Substitutions in a nanobody against a bacterial chemoreceptor zinc-binding domain

The surface this nanobody covered in the model was mostly the C-terminal helix of a bacterial chemoreceptor zinc-binding domain-containing protein, along with part of the N-terminal helix and nearby loops. It mixed hydrophobic side chains with lysines and an arginine. All structures and changes in binding described here were computed, and none was measured.

Target sequence: MNDSEKKEKINAAISAHFAWFGRIKNAIATGKSEFNPDVVKADSKCEFGQWIYSDMRGMCPNEKVFQDIRTTHAEFHKLASEALSMALSGQQAAATNEIAPSGKLTILSGKLVLLLRQL

Starting nanobody: QVQLQESGGGLVQAGGSLRLSCAASGNIFSNDIVGWYRQAPGKEREFVAAIFPPGATLYADSVKGRFTISRDNAKNTVYLQMNSLKPEDTAVYYCASLLRDYWGQGTQVTVSS

Predicted starting complex, target first:
Amino acid sequence: MNDSEKKEKINAAISAHFAWFGRIKNAIATGKSEFNPDVVKADSKCEFGQWIYSDMRGMCPNEKVFQDIRTTHAEFHKLASEALSMALSGQQAAATNEIAPSGKLTILSGKLVLLLRQL
Amino acid sequence: QVQLQESGGGLVQAGGSLRLSCAASGNIFSNDIVGWYRQAPGKEREFVAAIFPPGATLYADSVKGRFTISRDNAKNTVYLQMNSLKPEDTAVYYCASLLRDYWGQGTQVTVSS
């Protein structure tokens, strides 16, 4: 994979994961979602997760960066699933707190970006 | 395009302090994650510190308690206050606008024992 292809995959991963904020906001506003929290929880099914569990390890500068990416991404999916579940079960304030500017999901998204910019 | 320019590097004794600045030629920092990274010769680039649009910060474990990142949106500038400097902090320091993937040219920090 050349540098241009790597940057494209990184940017796609960032965009795909930030899209979850809009999806969760919509679920908060409507009480409905086309996404199932149990499916969202799985970090290995998205395109970025498939890359993590295939050939990303060899592209990282060291094992710590790879493990930090993997665990941060897994926690993102866990928290996105929880926020979506809260929105769907009438816990709109709790879901809103997760996606607020200082919320847990927001911080994890930023941490993932920080880690990906080391590749 | 927008350009990032680091300044404030130099030679400093161990235990000393430096303040790095990263100025943007446009208003891009208020809506992006801004990070500082560093790279010593023969080593991989490593994360140092970041500041998020609402003001939240993250630090590498090796610099926690010694370095402070801050932002002045009116000046389109991000700062890295580096205290209690160690020879291990010797590197070229880069600032970056992380969602946009814009990088400065770097500023050399050299910490002598």

Residues are numbered sequentially along each chain, with no antibody numbering scheme. Each round made substitutions in the parent sequence, meaning the best design up to that point, and was compared with it.

Round 1. Asp101 to Asn changed a CDR3 residue that formed salt bridges with the target's Lys7 and Arg117 and also rested against Arg117. The variant was predicted to bind more weakly and was dropped. Asn101 still touched Arg117, but the salt bridges were gone. Asparagine is nearly the same size as aspartate, so the missing negative charge was the likely cause.

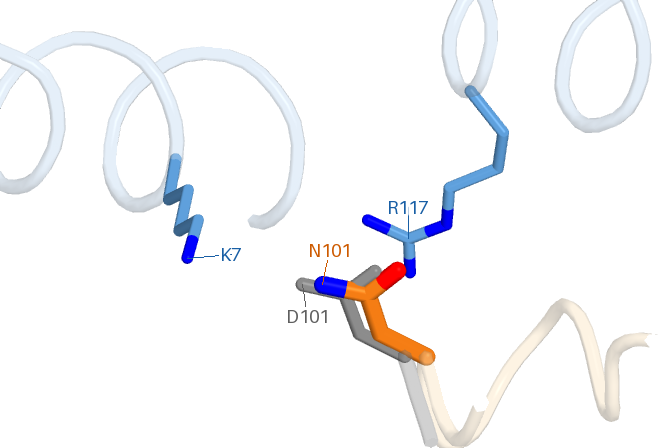
Asp101 to Asn beside Lys7 and Arg117, with the old side chain gray, the new one orange and target residues blue. The close-ups each come from a single predicted structure, whose polar contacts are dashed; the text goes by what most predictions agree on, which may be fewer bonds.

Round 2. Ala50 to Val in CDR2 was paired with Leu98 to Trp in CDR3. Both original residues contacted the target's Leu114, and Leu98 also lay against Arg117 and made a backbone hydrogen bond to it. The pair ranked far worse and was discarded. The variant could not be placed reliably on the target. Both replacements added bulk near Leu114, so crowding was plausible, though neither could be blamed individually.

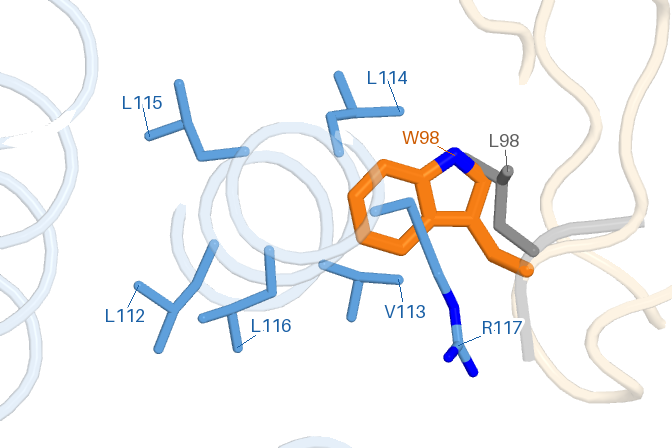
Leu98 to Trp, overlaid on the parent's pose, with target residues Leu112 through Arg117.

Round 3. Leu98 to Thr, made alone, put a shorter, polar, beta-branched side chain where leucine had met the target's Leu114 and Arg117. It was predicted to impair binding severely, and the parent sequence stayed. No dependable binding arrangement emerged, so contacts could not explain the result, which applied to threonine in this particular sequence background.

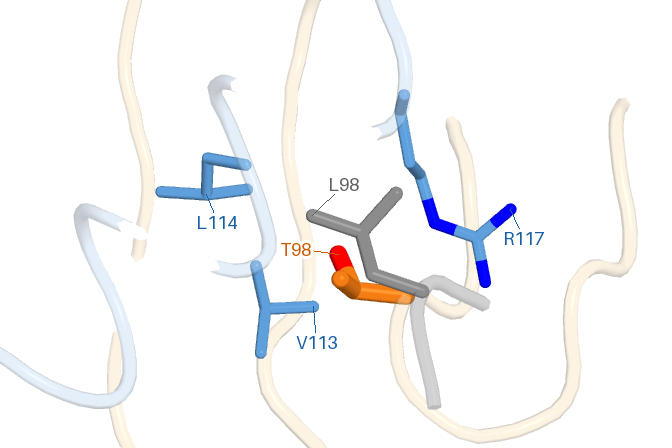
Leu98 to Thr near the target's Val113, Leu114 and Arg117.

Round 4. Leu98 to Tyr and Leu99 to Gly altered adjacent CDR3 residues. Leu98 sat against the target's Leu114 and Arg117, while Leu99 reached Phe18 and Val113. The combination was predicted to be strongly deleterious and was not kept. Its position on the target was uncertain. Glycine may have left a hydrophobic patch uncovered, or the tyrosine ring may have fitted poorly.

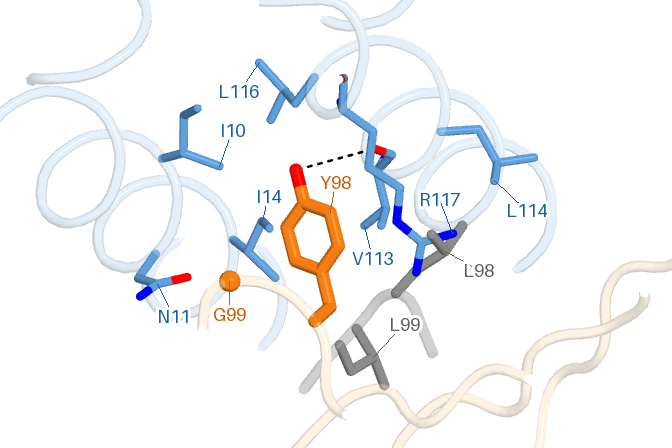
Leu98 to Tyr and Leu99 to Gly, with target residues including Ile14, Val113, Leu114 and Arg117.

Round 5. Ile33 to Leu in CDR1 came with Leu99 to Pro. Ile33 lay over the target's Gly110, where the lack of a side chain allows a close approach to the helix, and Leu99 touched Phe18 and Val113. This variant ranked far worse and was set aside. The model gave no trustworthy complex. Proline could have distorted CDR3, but the altered branching at position 33 might also have mattered.

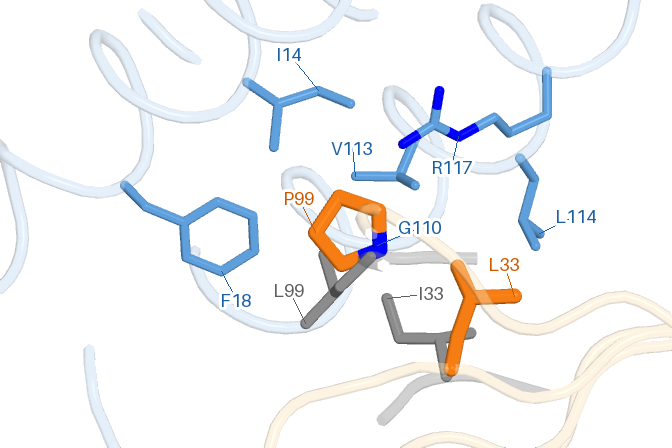
Leu99 to Pro and Ile33 to Leu, superposed on the parent's pose, near target residues including Phe18, Gly110 and Val113.

Round 6. Ile33 to Met and Ala50 to Pro replaced residues that faced the target's Gly110 and Leu114, one helical turn apart. Binding was predicted to be much weaker, so neither was retained. New contacts could not be assigned with confidence. Proline lacks the backbone NH used in strand pairing and may have disturbed the start of CDR2, although its effect was not separated from methionine's.

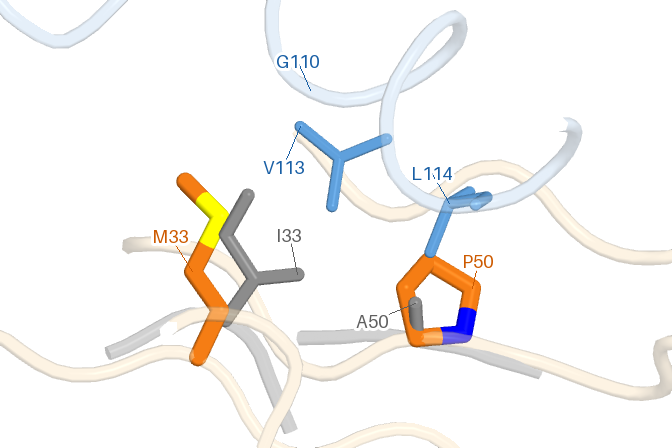
Ile33 to Met and Ala50 to Pro, overlaid on the parent's pose, with the target's Gly110, Val113 and Leu114.

Round 7. Leu99 to Phe enlarged the residue touching the target's Phe18 and Val113, while Asp101 to Ser removed the charge paired with Lys7 and Arg117. Together they were predicted to impair binding greatly and were dropped. The binding geometry was unresolved. Round 1 suggested that losing the charge contributed, leaving phenylalanine's own effect unknown.

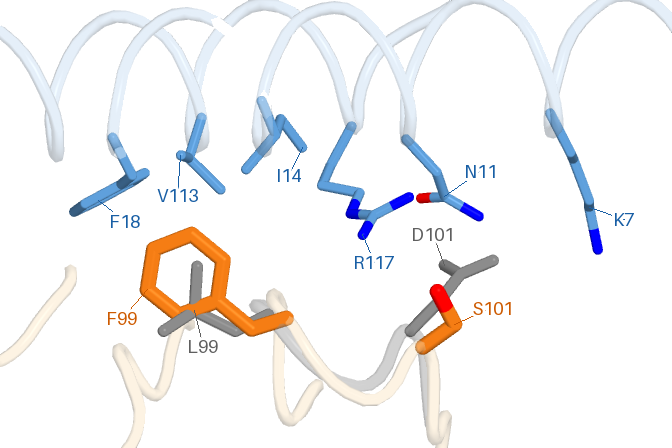
Leu99 to Phe and Asp101 to Ser, placed on the parent's pose, with target residues including Lys7, Phe18, Val113 and Arg117.

Round 8. Ser30 to Arg changed a CDR1 residue that had no persistent contact with the target. The substitution was predicted to be about neutral, and the parent sequence was unchanged. Arginine made no lasting contact either, which probably explained why so large a change in size and charge mattered so little.

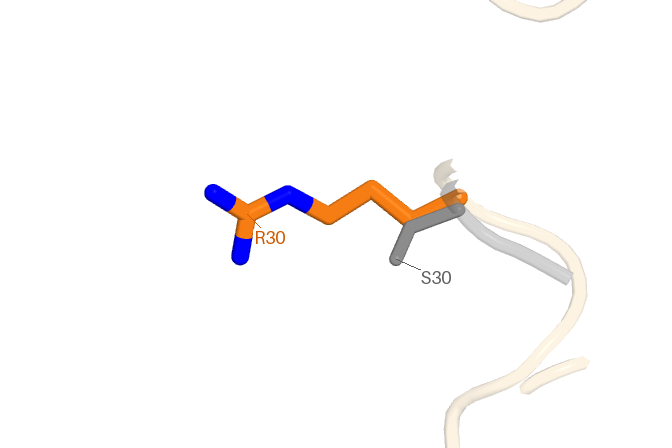
Ser30 to Arg, with no target residue close enough to be drawn.

Round 9. Ile33 to Pro was combined with Leu58 to Gly in CDR2. Ile33 covered the target's Gly110, and Leu58 leaned on Lys111 and Leu114. The variant was predicted to bind far more weakly and was abandoned. It had no well-defined placement. Both changes reduced the hydrophobic surface offered to the helix and altered backbone preferences, so either might have been responsible.

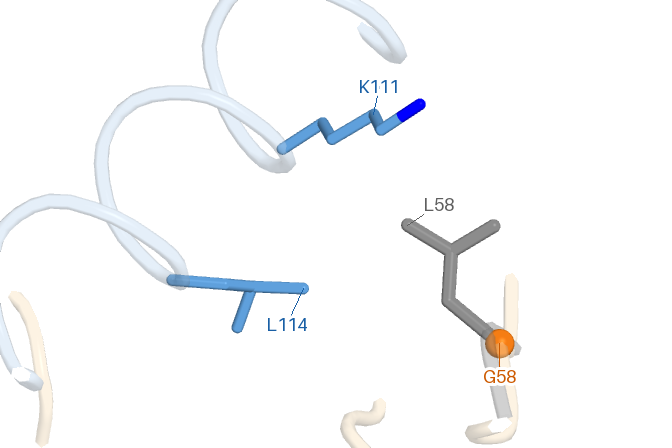
Leu58 to Gly, superposed on the parent's pose, beside the target's Lys111 and Leu114.

Round 10. Phe52 to Val in CDR2 accompanied Leu98 to Met. The phenylalanine ring rested on the target's Ile107 and Gly110, and Leu98 on Leu114 and Arg117. The pair ranked much worse and was not carried forward. The modelled complex was too uncertain to interpret. Valine may have been too short to reach Ile107, but methionine's contribution could not be excluded.

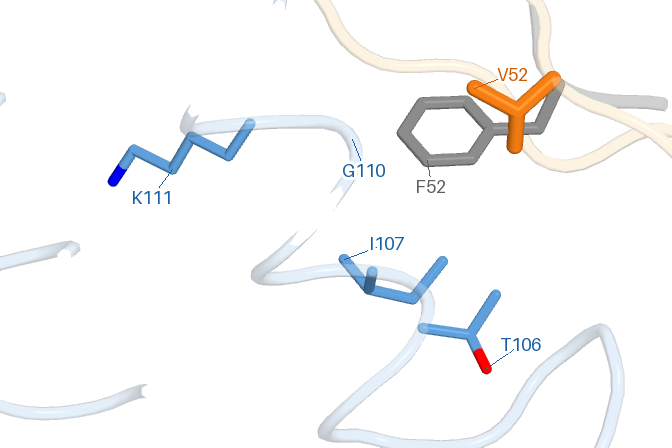
Phe52 to Val, overlaid on the parent's pose, with the target's Thr106, Ile107, Gly110 and Lys111.

Round 11. Asp101 to Glu kept the charge that paired with the target's Lys7 and Arg117 but lengthened the side chain by a methylene. It was predicted to be deleterious, and aspartate stayed. The variant's contacts could not be established. Taken with the asparagine result, this suggested that the site depended on both a negative charge and its exact placement.

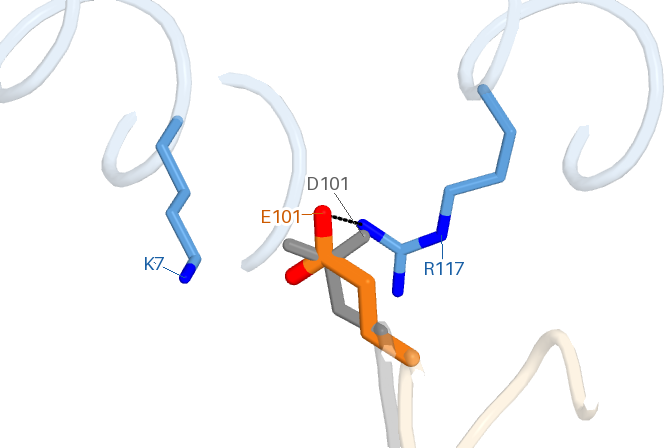
Asp101 to Glu beside the target's Lys7 and Arg117.

Round 12. Pro54 to Gly replaced a CDR2 residue that touched the target's Pro101, in a loop. The variant was predicted to bind more tightly and became the parent sequence. Gly54 had no consistent target contact, so contacts at this position did not explain the gain. Removing one of two consecutive prolines may have let CDR2 settle more comfortably against the helix.

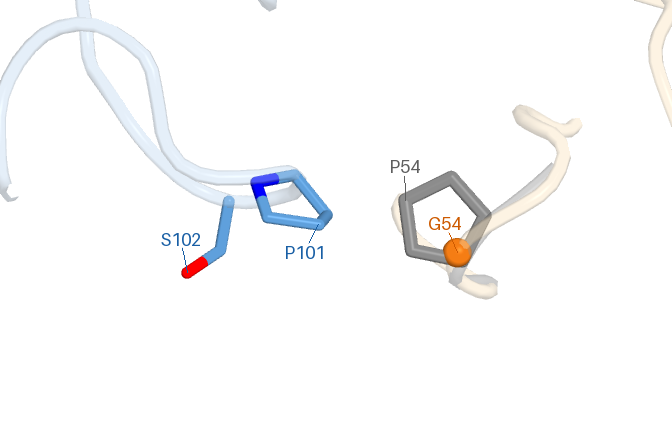
Pro54 to Gly near the target's Pro101 and Ser102.

Round 13. Asp101 to Phe was made in the Gly54 parent, where the aspartate lay against the target's Arg117 and formed a salt bridge with it. The variant ranked far worse and was discarded. No reliable placement was found. An aromatic ring can stack on arginine, but here it apparently could not make up for losing a compact carboxylate.

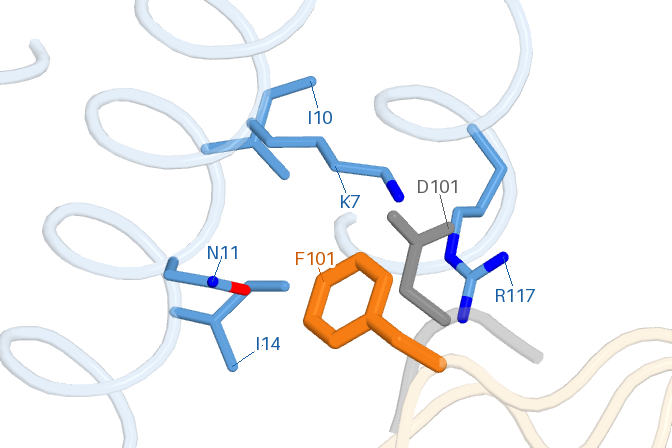
Asp101 to Phe, with the target's Lys7, Ile10, Asn11, Ile14 and Arg117.

Round 14. Ala56 to Ser in CDR2 was paired with Leu98 to Tyr. Ala56 only grazed the target's Ile107, whereas Leu98 contacted Leu114 and Arg117 and kept its backbone hydrogen bond to the latter. The pair was predicted to impair binding severely and was dropped. Its interface could not be resolved. Every variant with an aromatic residue at position 98 had ranked far worse, hinting at limited room, though each also carried another substitution.

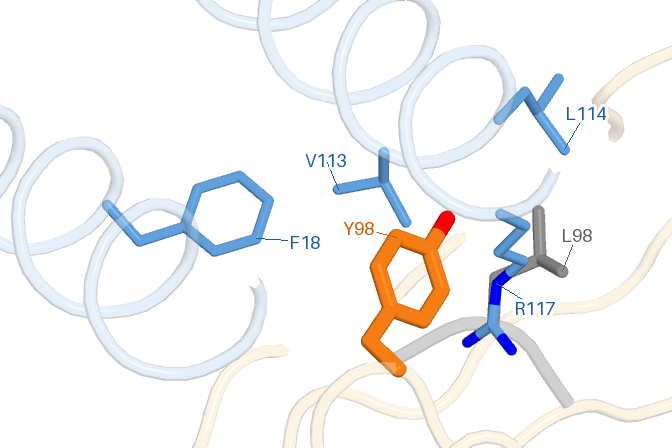
Leu98 to Tyr, with the target's Phe18, Val113, Leu114 and Arg117.

Round 15. Leu98 to Thr was made alone in the Gly54 parent, again replacing the leucine that met the target's Leu114 and Arg117. It was predicted to improve binding and was carried forward. Thr98 touched Val113 and Leu114 and preserved the backbone hydrogen bond to Arg117, while the nanobody's Ile33 gained contact with Leu114. The smaller residue may have let the helix sit closer. Only Gly54 distinguished this variant from that of round 3, so the opposite outcomes suggested either dependence on CDR2 or sensitivity in the prediction itself.

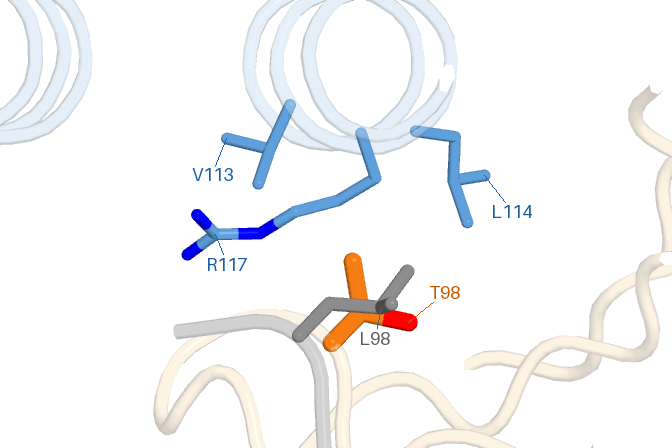
Leu98 to Thr beside the target's Val113, Leu114 and Arg117.

Round 16. Phe52 to Leu came with Arg100 to Lys in CDR3. In this parent, Phe52 touched the target's Ile107, Gly110 and Leu114, while Arg100 had no stable contact. The pair ranked better and was kept. Leu52 lay against Thr106 and Ile107, and Lys100 still made no steady contact. Elsewhere on the nanobody, Ile33 gained Val113, Leu58 gained Leu114, and Thr98 exchanged its packing on Val113 and Leu114 for Arg117. This suggested a reseating along the helix, but neither substitution could be credited alone.

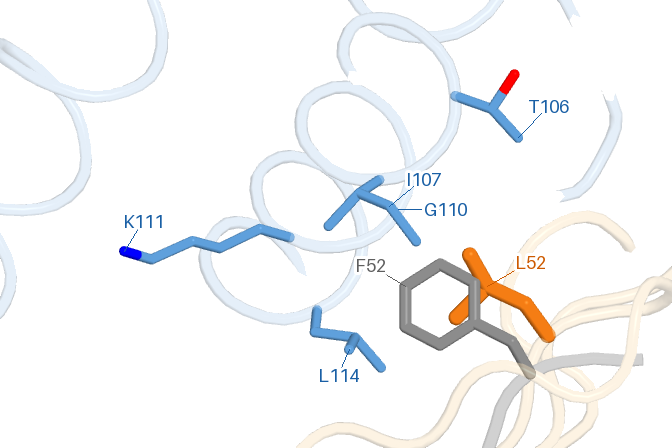
Phe52 to Leu, with the target's Thr106, Ile107, Gly110, Lys111 and Leu114.

The best design overall carried Phe52 to Leu, Pro54 to Gly, Leu98 to Thr and Arg100 to Lys. It ranked far better than the starting nanobody, and its interface was predicted with moderate confidence.

Final nanobody: QVQLQESGGGLVQAGGSLRLSCAASGNIFSNDIVGWYRQAPGKEREFVAAILPGGATLYADSVKGRFTISRDNAKNTVYLQMNSLKPEDTAVYYCASTLKDYWGQGTQVTVSS

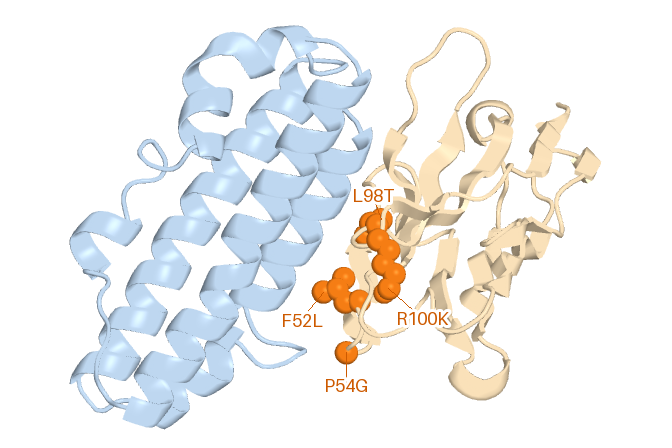
The whole final complex, with the target pale blue, the nanobody pale orange and side chains differing from the start shown as orange spheres.

The predictions favored a snug hydrophobic cover over the target's C-terminal helix. In the final model, the nanobody's Ile33, Phe47, Ala50 and Leu58 surrounded the target's Leu114, Leu52 met Thr106 and Ile107, and Leu99 covered Phe18 and Val113. Framework residues contributed too, though none was varied: Tyr37 and Arg45 hydrogen-bonded to the target backbone at Leu114 and Arg117 respectively, Phe47 engaged Gln118, Trp103 lay against Arg117, and Glu44 touched Pro61.

The clearest predicted preference was for aspartate at nanobody position 101, a short acidic side chain facing the target's Lys7 and Arg117. Glycine was favored over proline at 54 and, once it was present, threonine over leucine at 98, with the backbone hydrogen bond to Arg117 intact. The predictions argued against replacing Asp101 and, less certainly because these substitutions came in pairs, against aromatics at 98, proline at 33, 50 or 99, and glycine in place of Leu58 or Leu99.